Side-chain replacements in a nanobody against a Neisseriaceae cupin domain protein

The target is a cupin domain protein from Neisseriaceae, and the sequence used may cover only one domain. The modelled site combines hydrophobic and charged residues on β-strands with two loops, one rich in glycine and the other in histidine. The binder, a nanobody, meets this surface through its CDR2 and CDR3 loops.

Target sequence: MKNIKIQLFAILISLSAAAAPAAETAQGTGKVFEGENYTVIRETLPKGKEIPRHNHPGHTLLVTQTKGRSVFLFDGGKRQELRPGSVLKADGSEYVAIKITADSEFVIVLVKDGAR

Starting nanobody sequence: EVQLVESGGGLVQAGGSLRLFCAASGFTVSKYVIAWLRQAPGKRREWVADIDPKGRTDYADSVKDRFTISRDNAKNTVSLQMNSLKPEDTAIYFCARLLSEFLFMHAPSEESYDYWGQGTQVTVSS

The predicted pose of the binder on its target:
Amino acid sequence: MKNIKIQLFAILISLSAAAAPAAETAQGTGKVFEGENYTVIRETLPKGKEIPRHNHPGHTLLVTQTKGRSVFLFDGGKRQELRPGSVLKADGSEYVAIKITADSEFVIVLVKDGAR
Amino acid sequence: EVQLVESGGGLVQAGGSLRLFCAASGFTVSKYVIAWLRQAPGKRREWVADIDPKGRTDYADSVKDRFTISRDNAKNTVSLQMNSLKPEDTAIYFCARLLSEFLFMHAPSEESYDYWGQGTQVTVSS
Repeated sequence: MKNIKIQLFAILISLSAAAAPAAETAQGTGKVFEGENYTVIRETLPKGKEIPRHNHPGHTLLVTQTKGRSVFLFDGGKRQELRPGSVLKADGSEYVAIKITADSEFVIVLVKDGAR
Repeated sequence: EVQLVESGGGLVQAGGSLRLFCAASGFTVSKYVIAWLRQAPGKRREWVADIDPKGRTDYADSVKDRFTISRDNAKNTVSLQMNSLKPEDTAIYFCARLLSEFLFMHAPSEESYDYWGQGTQVTVSS
């Protein structure tokens, strides 16, 4: 009458209770996926919108522009223009501001630095 | 036309409770991050709590375990239940809509929000 029987029950219960979902898709805007070490956001912003200077400490920023056009402005006068198909990678510790120069859609992924 | 209107403020004794309401029109609250911020006399606005489209909530350390943010999708409202109120909770309380999900991890500043209510006064007497 042993810990082995209890552990096997616990393992069985754990496995049957923790089934992971299959592949997932998402439509719409907002945080569409959030995992332990990542967040995926879909965003739609109209022409003329400006996102003020900000950063994402402890993360890597990945942005895919899927529609429209925008300008990402970093400190030191550095800028990156994004068009459909552009992928931006930035260190989240860097400050950025964004100007939307045409009605735009994005997929944004924030990944925790040092995640394993 | 996008509007946010706060209500439910007032005078309350320390240790008491209040419930604030934020009524939205011109947009669906469940599609945005909606936040409560507050401004005490002579101080900058500070973030208090928020709720995201999936109903996930977050709180400032100073109010955690005393305040509860919730959303009523049928009424298109967000509310803030404030329990165990202290004199330092005295402020004008604002509800606001987050401008962009790009900003969701940035410390809330006035520029992070594109629409604000006019505010409701909460005064906690000792």

All structures and binding outcomes here are computed predictions, not measurements. Residues are numbered sequentially along each chain, without an antibody numbering scheme. Each round makes one replacement in the template, meaning the best design so far.

Round 1. The binder receives tryptophan in place of Met105, a CDR3 residue that rests against target Leu110. Relative to the template, the replacement is predicted to disfavor complex formation, and it is dropped. The variant has no reliable pose, so its contacts are unknown. The rigid indole may be too bulky for a space that accommodates flexible methionine.

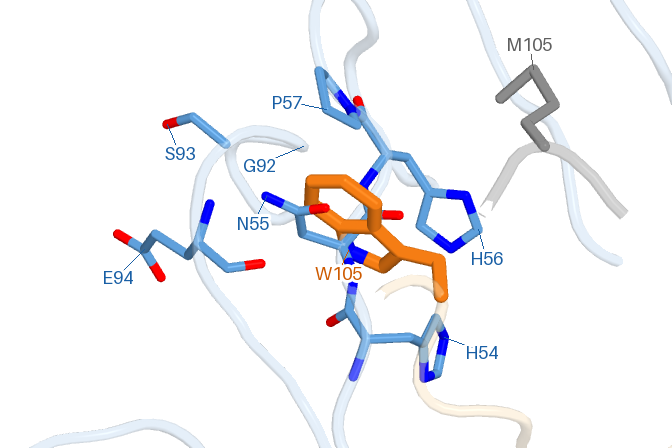
Tryptophan (orange) in place of Met105 (gray), overlaid on the template's pose, with target residues in blue, including His54, His56 and Pro57. The close-ups each come from a single predicted structure, whose polar contacts are dashed; only those that persist from model to model count as bonds in the text.

Round 2. Tyrosine is tried in place of CDR3 Phe102, which contacts target Glu43 and a hydrophobic pocket of Leu45, Val63, Phe72, Ile98, Phe106 and Ile108, while hydrogen-bonding through its backbone to target His56. The predicted outcome for target engagement is a loss, and phenylalanine stays. The complex cannot be modelled with confidence, but burying a hydroxyl among nonpolar side chains would plausibly be costly.

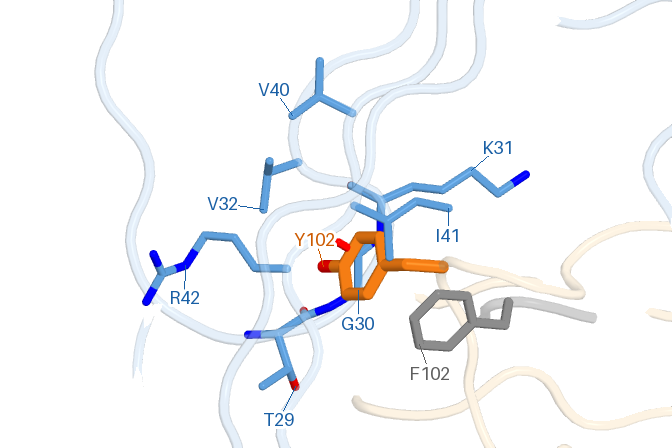
Tyrosine in place of Phe102, overlaid on the template's pose, with target Thr29 to Val32 and Val40 to Arg42.

Round 3. Glutamine goes in place of CDR3 Asp114, which forms a salt bridge with target Lys49. The computed effect is unfavorable, and the template is unchanged. No dependable pose emerges, although a neutral amide cannot preserve the charge pairing, which may explain the loss.

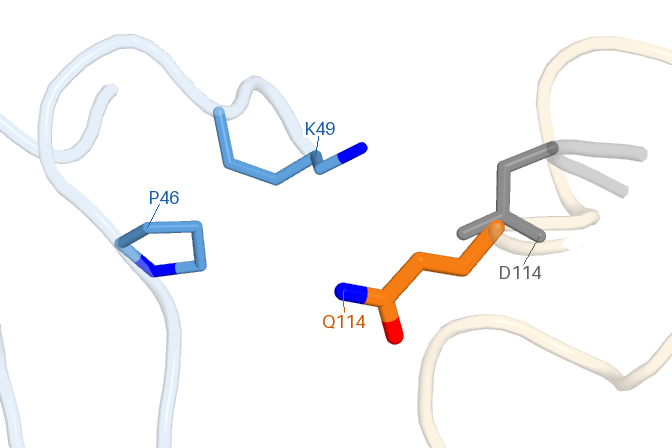
Glutamine in place of Asp114, with target Pro46 and Lys49.

Round 4. The binder takes isoleucine in place of Leu103, which lies against target Ile51 and His54. The replacement appears detrimental to predicted binding and is not kept. The variant's placement is uncertain. Since the two side chains are isomers, branching nearer the backbone may disturb the fit or the shape of CDR3.

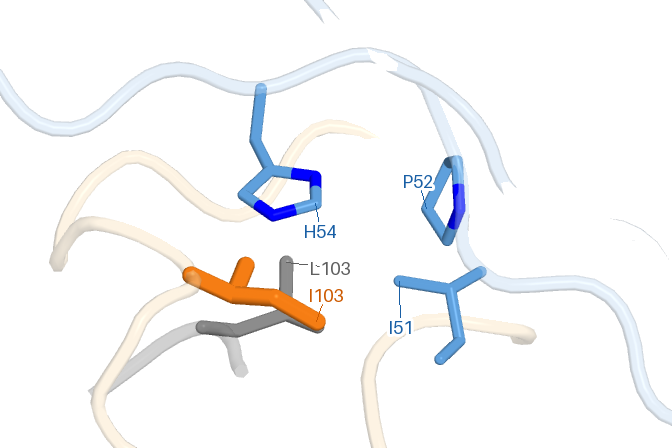
Isoleucine in place of Leu103, with target Ile51, Pro52 and His54.

Round 5. Arginine is placed at CDR3 position 104 in place of phenylalanine, whose ring touches target Lys31, Thr39, Ile41 and Leu110. Relative to the template, this seems to favor complex formation in the model, and the variant becomes the template. Arg104 keeps only the Lys31 contact, despite their like charges. Binder Lys54 gains a hydrogen bond to the backbone of target Gln27, while binder Glu101 and Phe102 lose contact with target Gly30 and Glu43, respectively. The local contacts do not explain the gain, which may reflect a shift in how the binder sits.

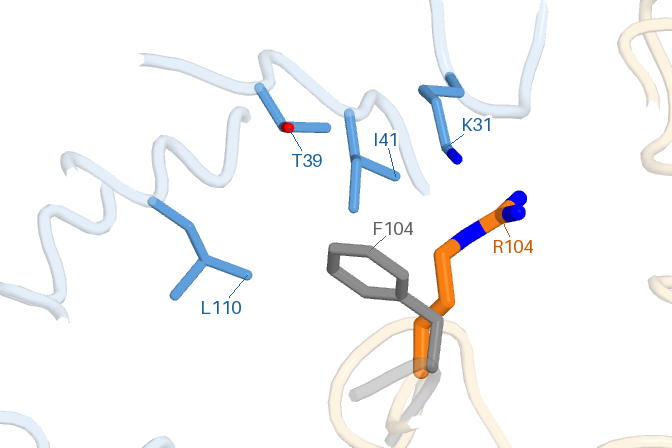
Arginine in place of Phe104, with target Lys31, Thr39, Ile41 and Leu110.

Round 6. Isoleucine is tried in place of binder Met105, which now only grazes target His56. The predicted outcome for engagement is essentially no change, so methionine stays. Ile105 reaches target His59 and Leu110, suggesting that a medium-sized aliphatic residue fits here but that these contacts add little.

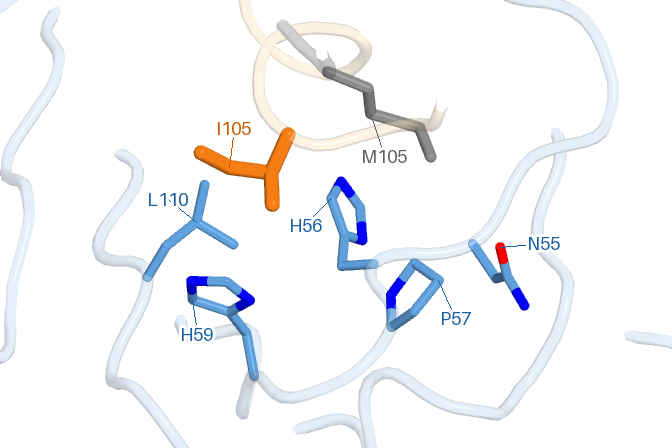
Isoleucine in place of Met105, with target His56, Pro57, His59 and Leu110.

Round 7. Asparagine goes in place of CDR2 Arg56, which lies against target Lys31, hydrogen-bonds to its backbone and forms a salt bridge with target Glu34. The computed effect is favorable, and the replacement joins the template. Asn56 gives up the salt bridge but keeps both interactions with Lys31. Binder Lys54 gains contact with target Gly30, and binder Arg104 stops packing against Lys31. A short, neutral amide may supply the hydrogen bond without crowding positive charge around the target lysine.

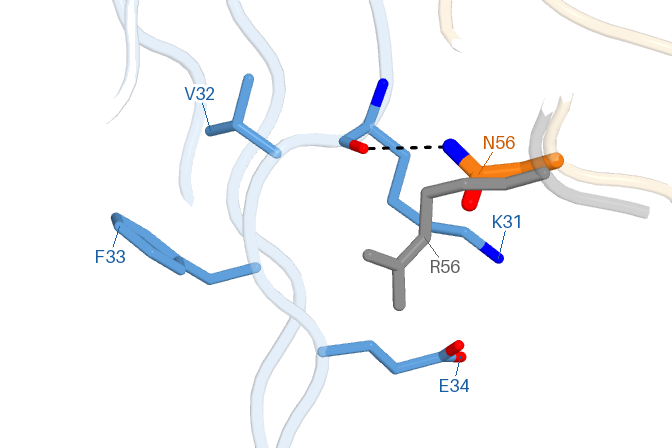
Asparagine in place of Arg56, with target Lys31, Val32, Phe33 and Glu34.

Round 8. The binder takes leucine in place of Phe102, whose ring occupies the target's hydrophobic pocket. The replacement appears strongly detrimental to predicted binding and is dropped. Leu102 keeps the backbone hydrogen bond to target His56 and leans on that residue, but of the pocket contacts only Ile108 remains. CDR2 also loses hydrogen bonds to target Gln27 and Lys31. Leucine is probably too small to fill the space the ring spans.

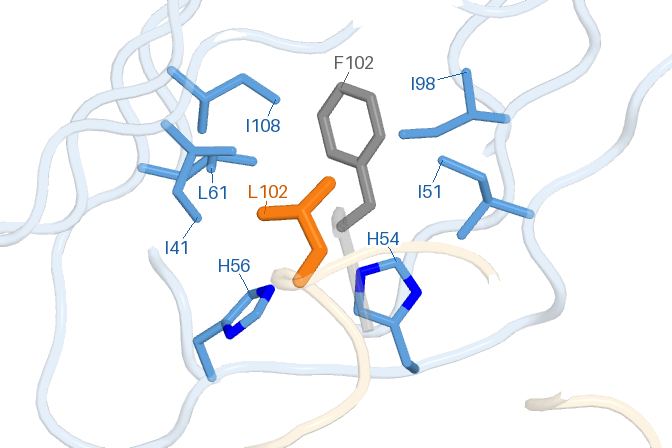
Leucine in place of Phe102, with target residues including His54, His56, Ile98 and Ile108.

Round 9. Arginine is introduced in place of CDR3 Ala107, which makes no consistent contact with the target. Relative to the template, this is predicted to favor complex formation strongly, and it is carried forward. Arg107 has no lasting target contact either, but binder Arg104 now reaches target Ile41, and binder Met105 settles against target His56 and Pro57. The benefit may therefore be indirect, perhaps through the conformation of CDR3.

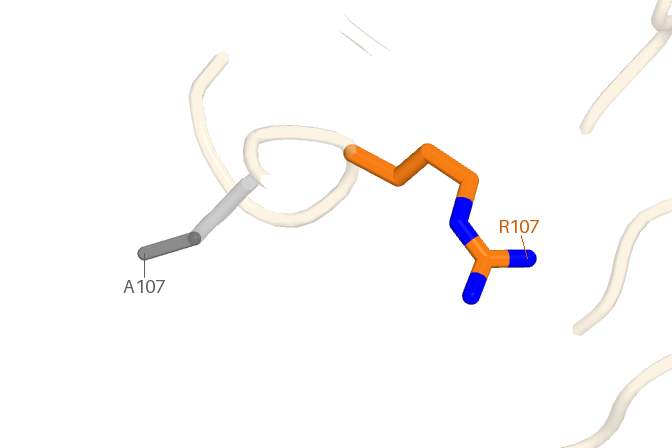
Arginine in place of Ala107, with the earlier binder overlaid on the new pose and no target residue near enough to draw.

Round 10. Leucine goes in place of binder Met105, which now contacts target His56, Pro57, His59 and Leu110. The modelled outcome for engagement is about the same, and the template stands. Leu105 touches the same residues, and binder His106 adds a contact with target Pro57. Nonpolar side chains of about this size seem interchangeable here.

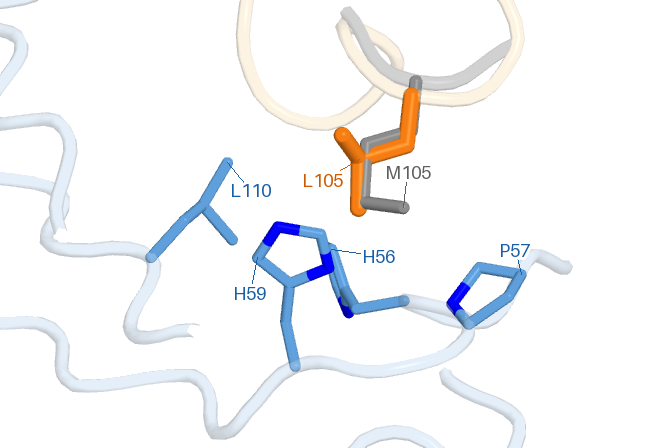
Leucine in place of Met105, with target His56, Pro57, His59 and Leu110.

Round 11. Leucine in place of binder Phe102 is tested on the template carrying Arg107. Here the phenylalanine fills the pocket, and its backbone hydrogen-bonds to target His54 and His56. The computed effect is highly unfavorable, and phenylalanine stays. Leu102 retains only the Ile108 contact and the His56 bond, while binder Pro53 loses target Thr29 and Gly30. The gain from Arg107 apparently cannot compensate for an underfilled pocket.

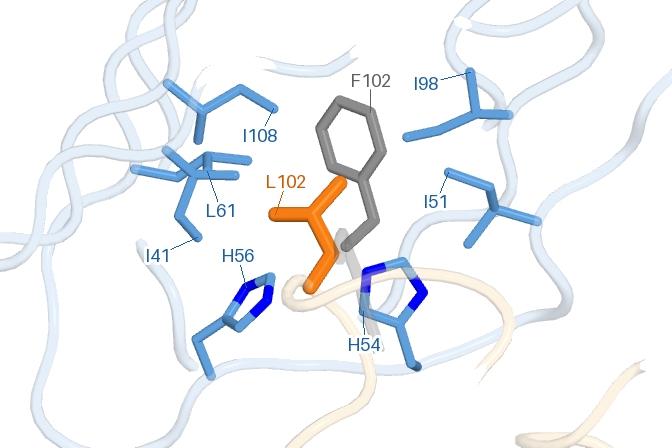
Leucine in place of Phe102, with target residues including Ile41, Ile51, His56 and Ile108.

Round 12. The binder receives arginine in place of CDR2 Lys54, which hydrogen-bonds to the backbone of target Gln27 and lies along Thr29 and Gly30. The replacement appears inconsequential for predicted binding, so lysine is retained. Arg54 preserves these interactions, adds contacts with target Lys31 and Val32, and bonds to the Lys31 backbone. Either long, basic side chain seems sufficient, and the extra contacts bring no evident advantage.

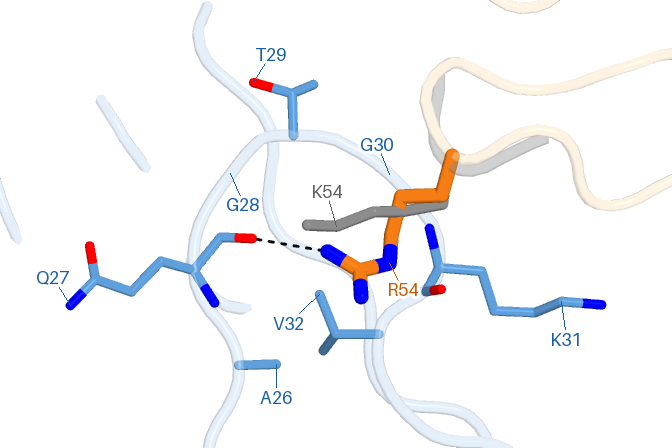
Arginine in place of Lys54, with target Ala26 through Val32.

Round 13. Isoleucine is tried in place of binder Phe102, the pocket residue whose backbone bonds to target His54 and His56. Relative to the template, this is predicted to disfavor complex formation strongly, and it is discarded. Ile102 touches only target Ile51 and Ile108, both hydrogen bonds disappear, and CDR2 loses contacts too. A short, β-branched side chain probably cannot reach as deeply as the ring.

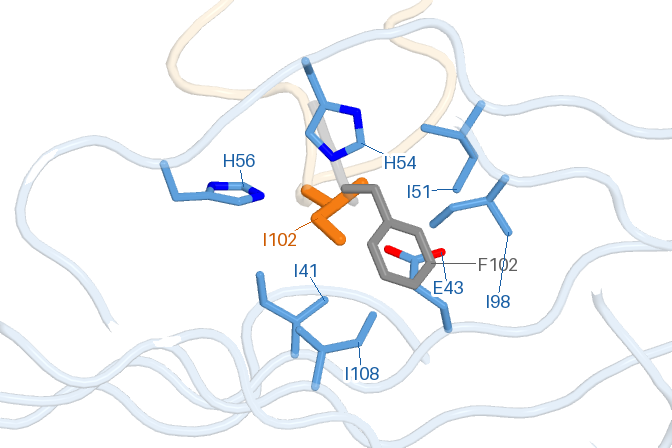
Isoleucine in place of Phe102, with target residues including Ile51, His54, His56 and Ile108.

Round 14. Arginine goes in place of CDR3 Glu101, which rests against target Ile41 and Glu43 and hydrogen-bonds to the latter through its backbone. The predicted outcome for engagement is a large loss, and glutamate stays. Arg101 forms a salt bridge with Glu43, but the earlier packing and hydrogen bond vanish, as do some CDR2 contacts with target Thr29 and Gly30. Close fit seems to matter more here than complementary charge.

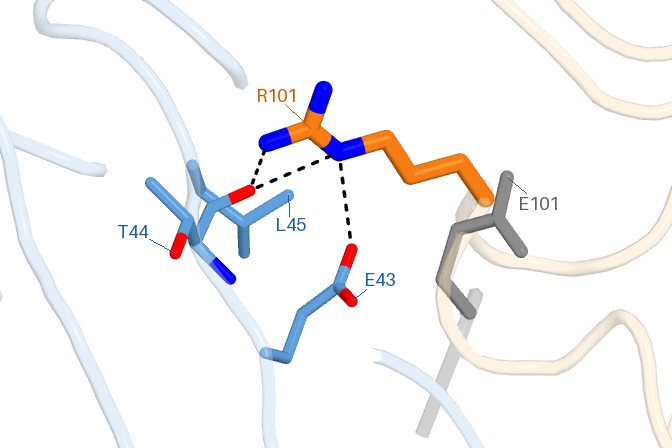
Arginine in place of Glu101, with the earlier binder overlaid on the new pose beside target Glu43, Thr44 and Leu45.

Round 15. The binder takes arginine in place of CDR3 Ser100, which hydrogen-bonds to target Glu43 and touches Ile51. The computed effect is highly unfavorable, and the template is unchanged. No trustworthy pose is obtained. Although arginine could in principle pair with Glu43, there may be too little room for it.

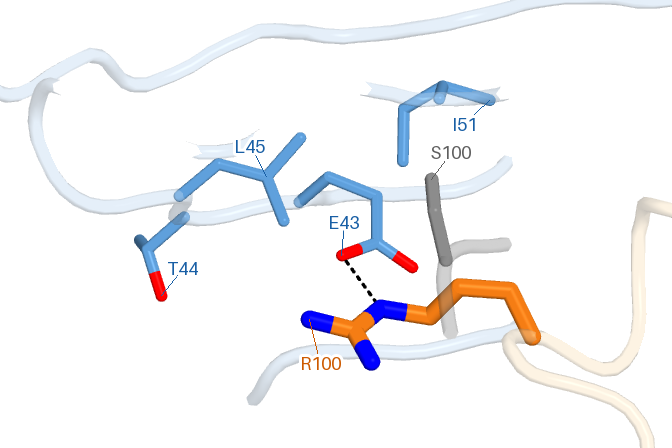
Arginine in place of Ser100, with target Glu43, Thr44, Leu45 and Ile51.

Round 16. Isoleucine is tried in place of binder Ser100, the partner of target Glu43 and Ile51. The replacement appears strongly detrimental to predicted binding, and serine stays. The variant's contacts cannot be assigned reliably. Like arginine, isoleucine adds bulk and removes the hydroxyl, and either change could account for the loss.

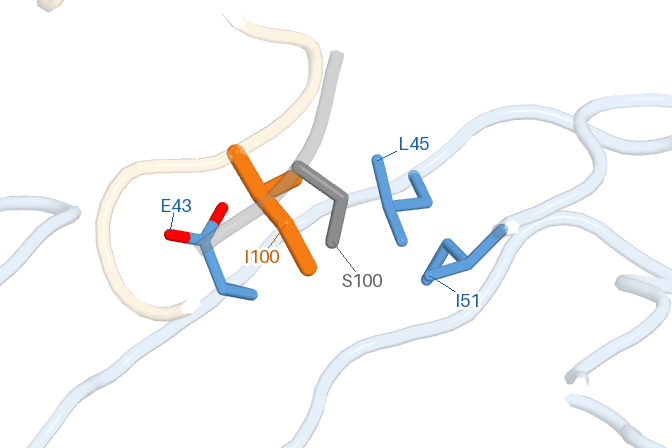
Isoleucine in place of Ser100, with target Glu43, Leu45 and Ile51.

The highest-ranked design is the template from round 9, with asparagine in place of Arg56 and arginine in place of both Phe104 and Ala107. Its predicted binding is far better than that of the starting nanobody, and its interface is modelled with confidence.

Final nanobody sequence: EVQLVESGGGLVQAGGSLRLFCAASGFTVSKYVIAWLRQAPGKRREWVADIDPKGNTDYADSVKDRFTISRDNAKNTVSLQMNSLKPEDTAIYFCARLLSEFLRMHRPSEESYDYWGQGTQVTVSS

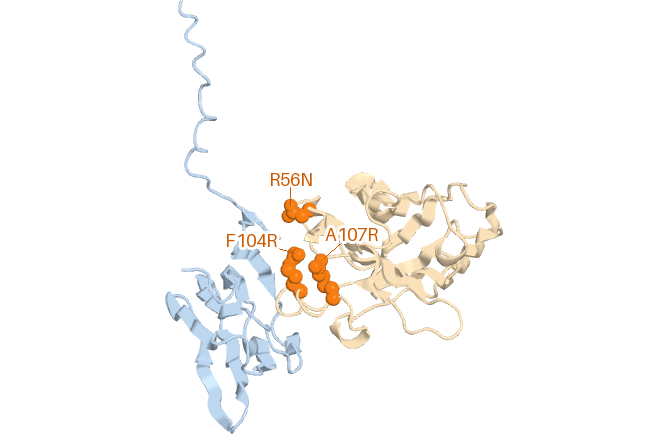
The whole final complex, with the target in pale blue, the binder in pale orange and side chains that differ from the start as orange spheres.

The predictions favor a binder whose CDR3 anchors Phe102 in the target's hydrophobic pocket, with backbone hydrogen bonds to target His54 and His56. Around this anchor they favor a small hydroxyl side chain at 100 and glutamate at 101, both against target Glu43, leucine at 103 against target Ile51 and His54, and an acidic residue at 114 opposite target Lys49. Binder position 105 accepts methionine, leucine or isoleucine. Arginine is preferred to phenylalanine at 104 and strongly preferred to alanine at 107, although direct contacts explain neither preference.

In CDR2, the predictions favor hydrogen bonding to the target backbone at Gln27 and Lys31, with lysine or arginine at 54 and a short, neutral amide at 56. They argue against an aliphatic residue or tyrosine at 102, bulky residues at 100, arginine at 101, isoleucine at 103, tryptophan at 105 and a neutral glutamine at 114.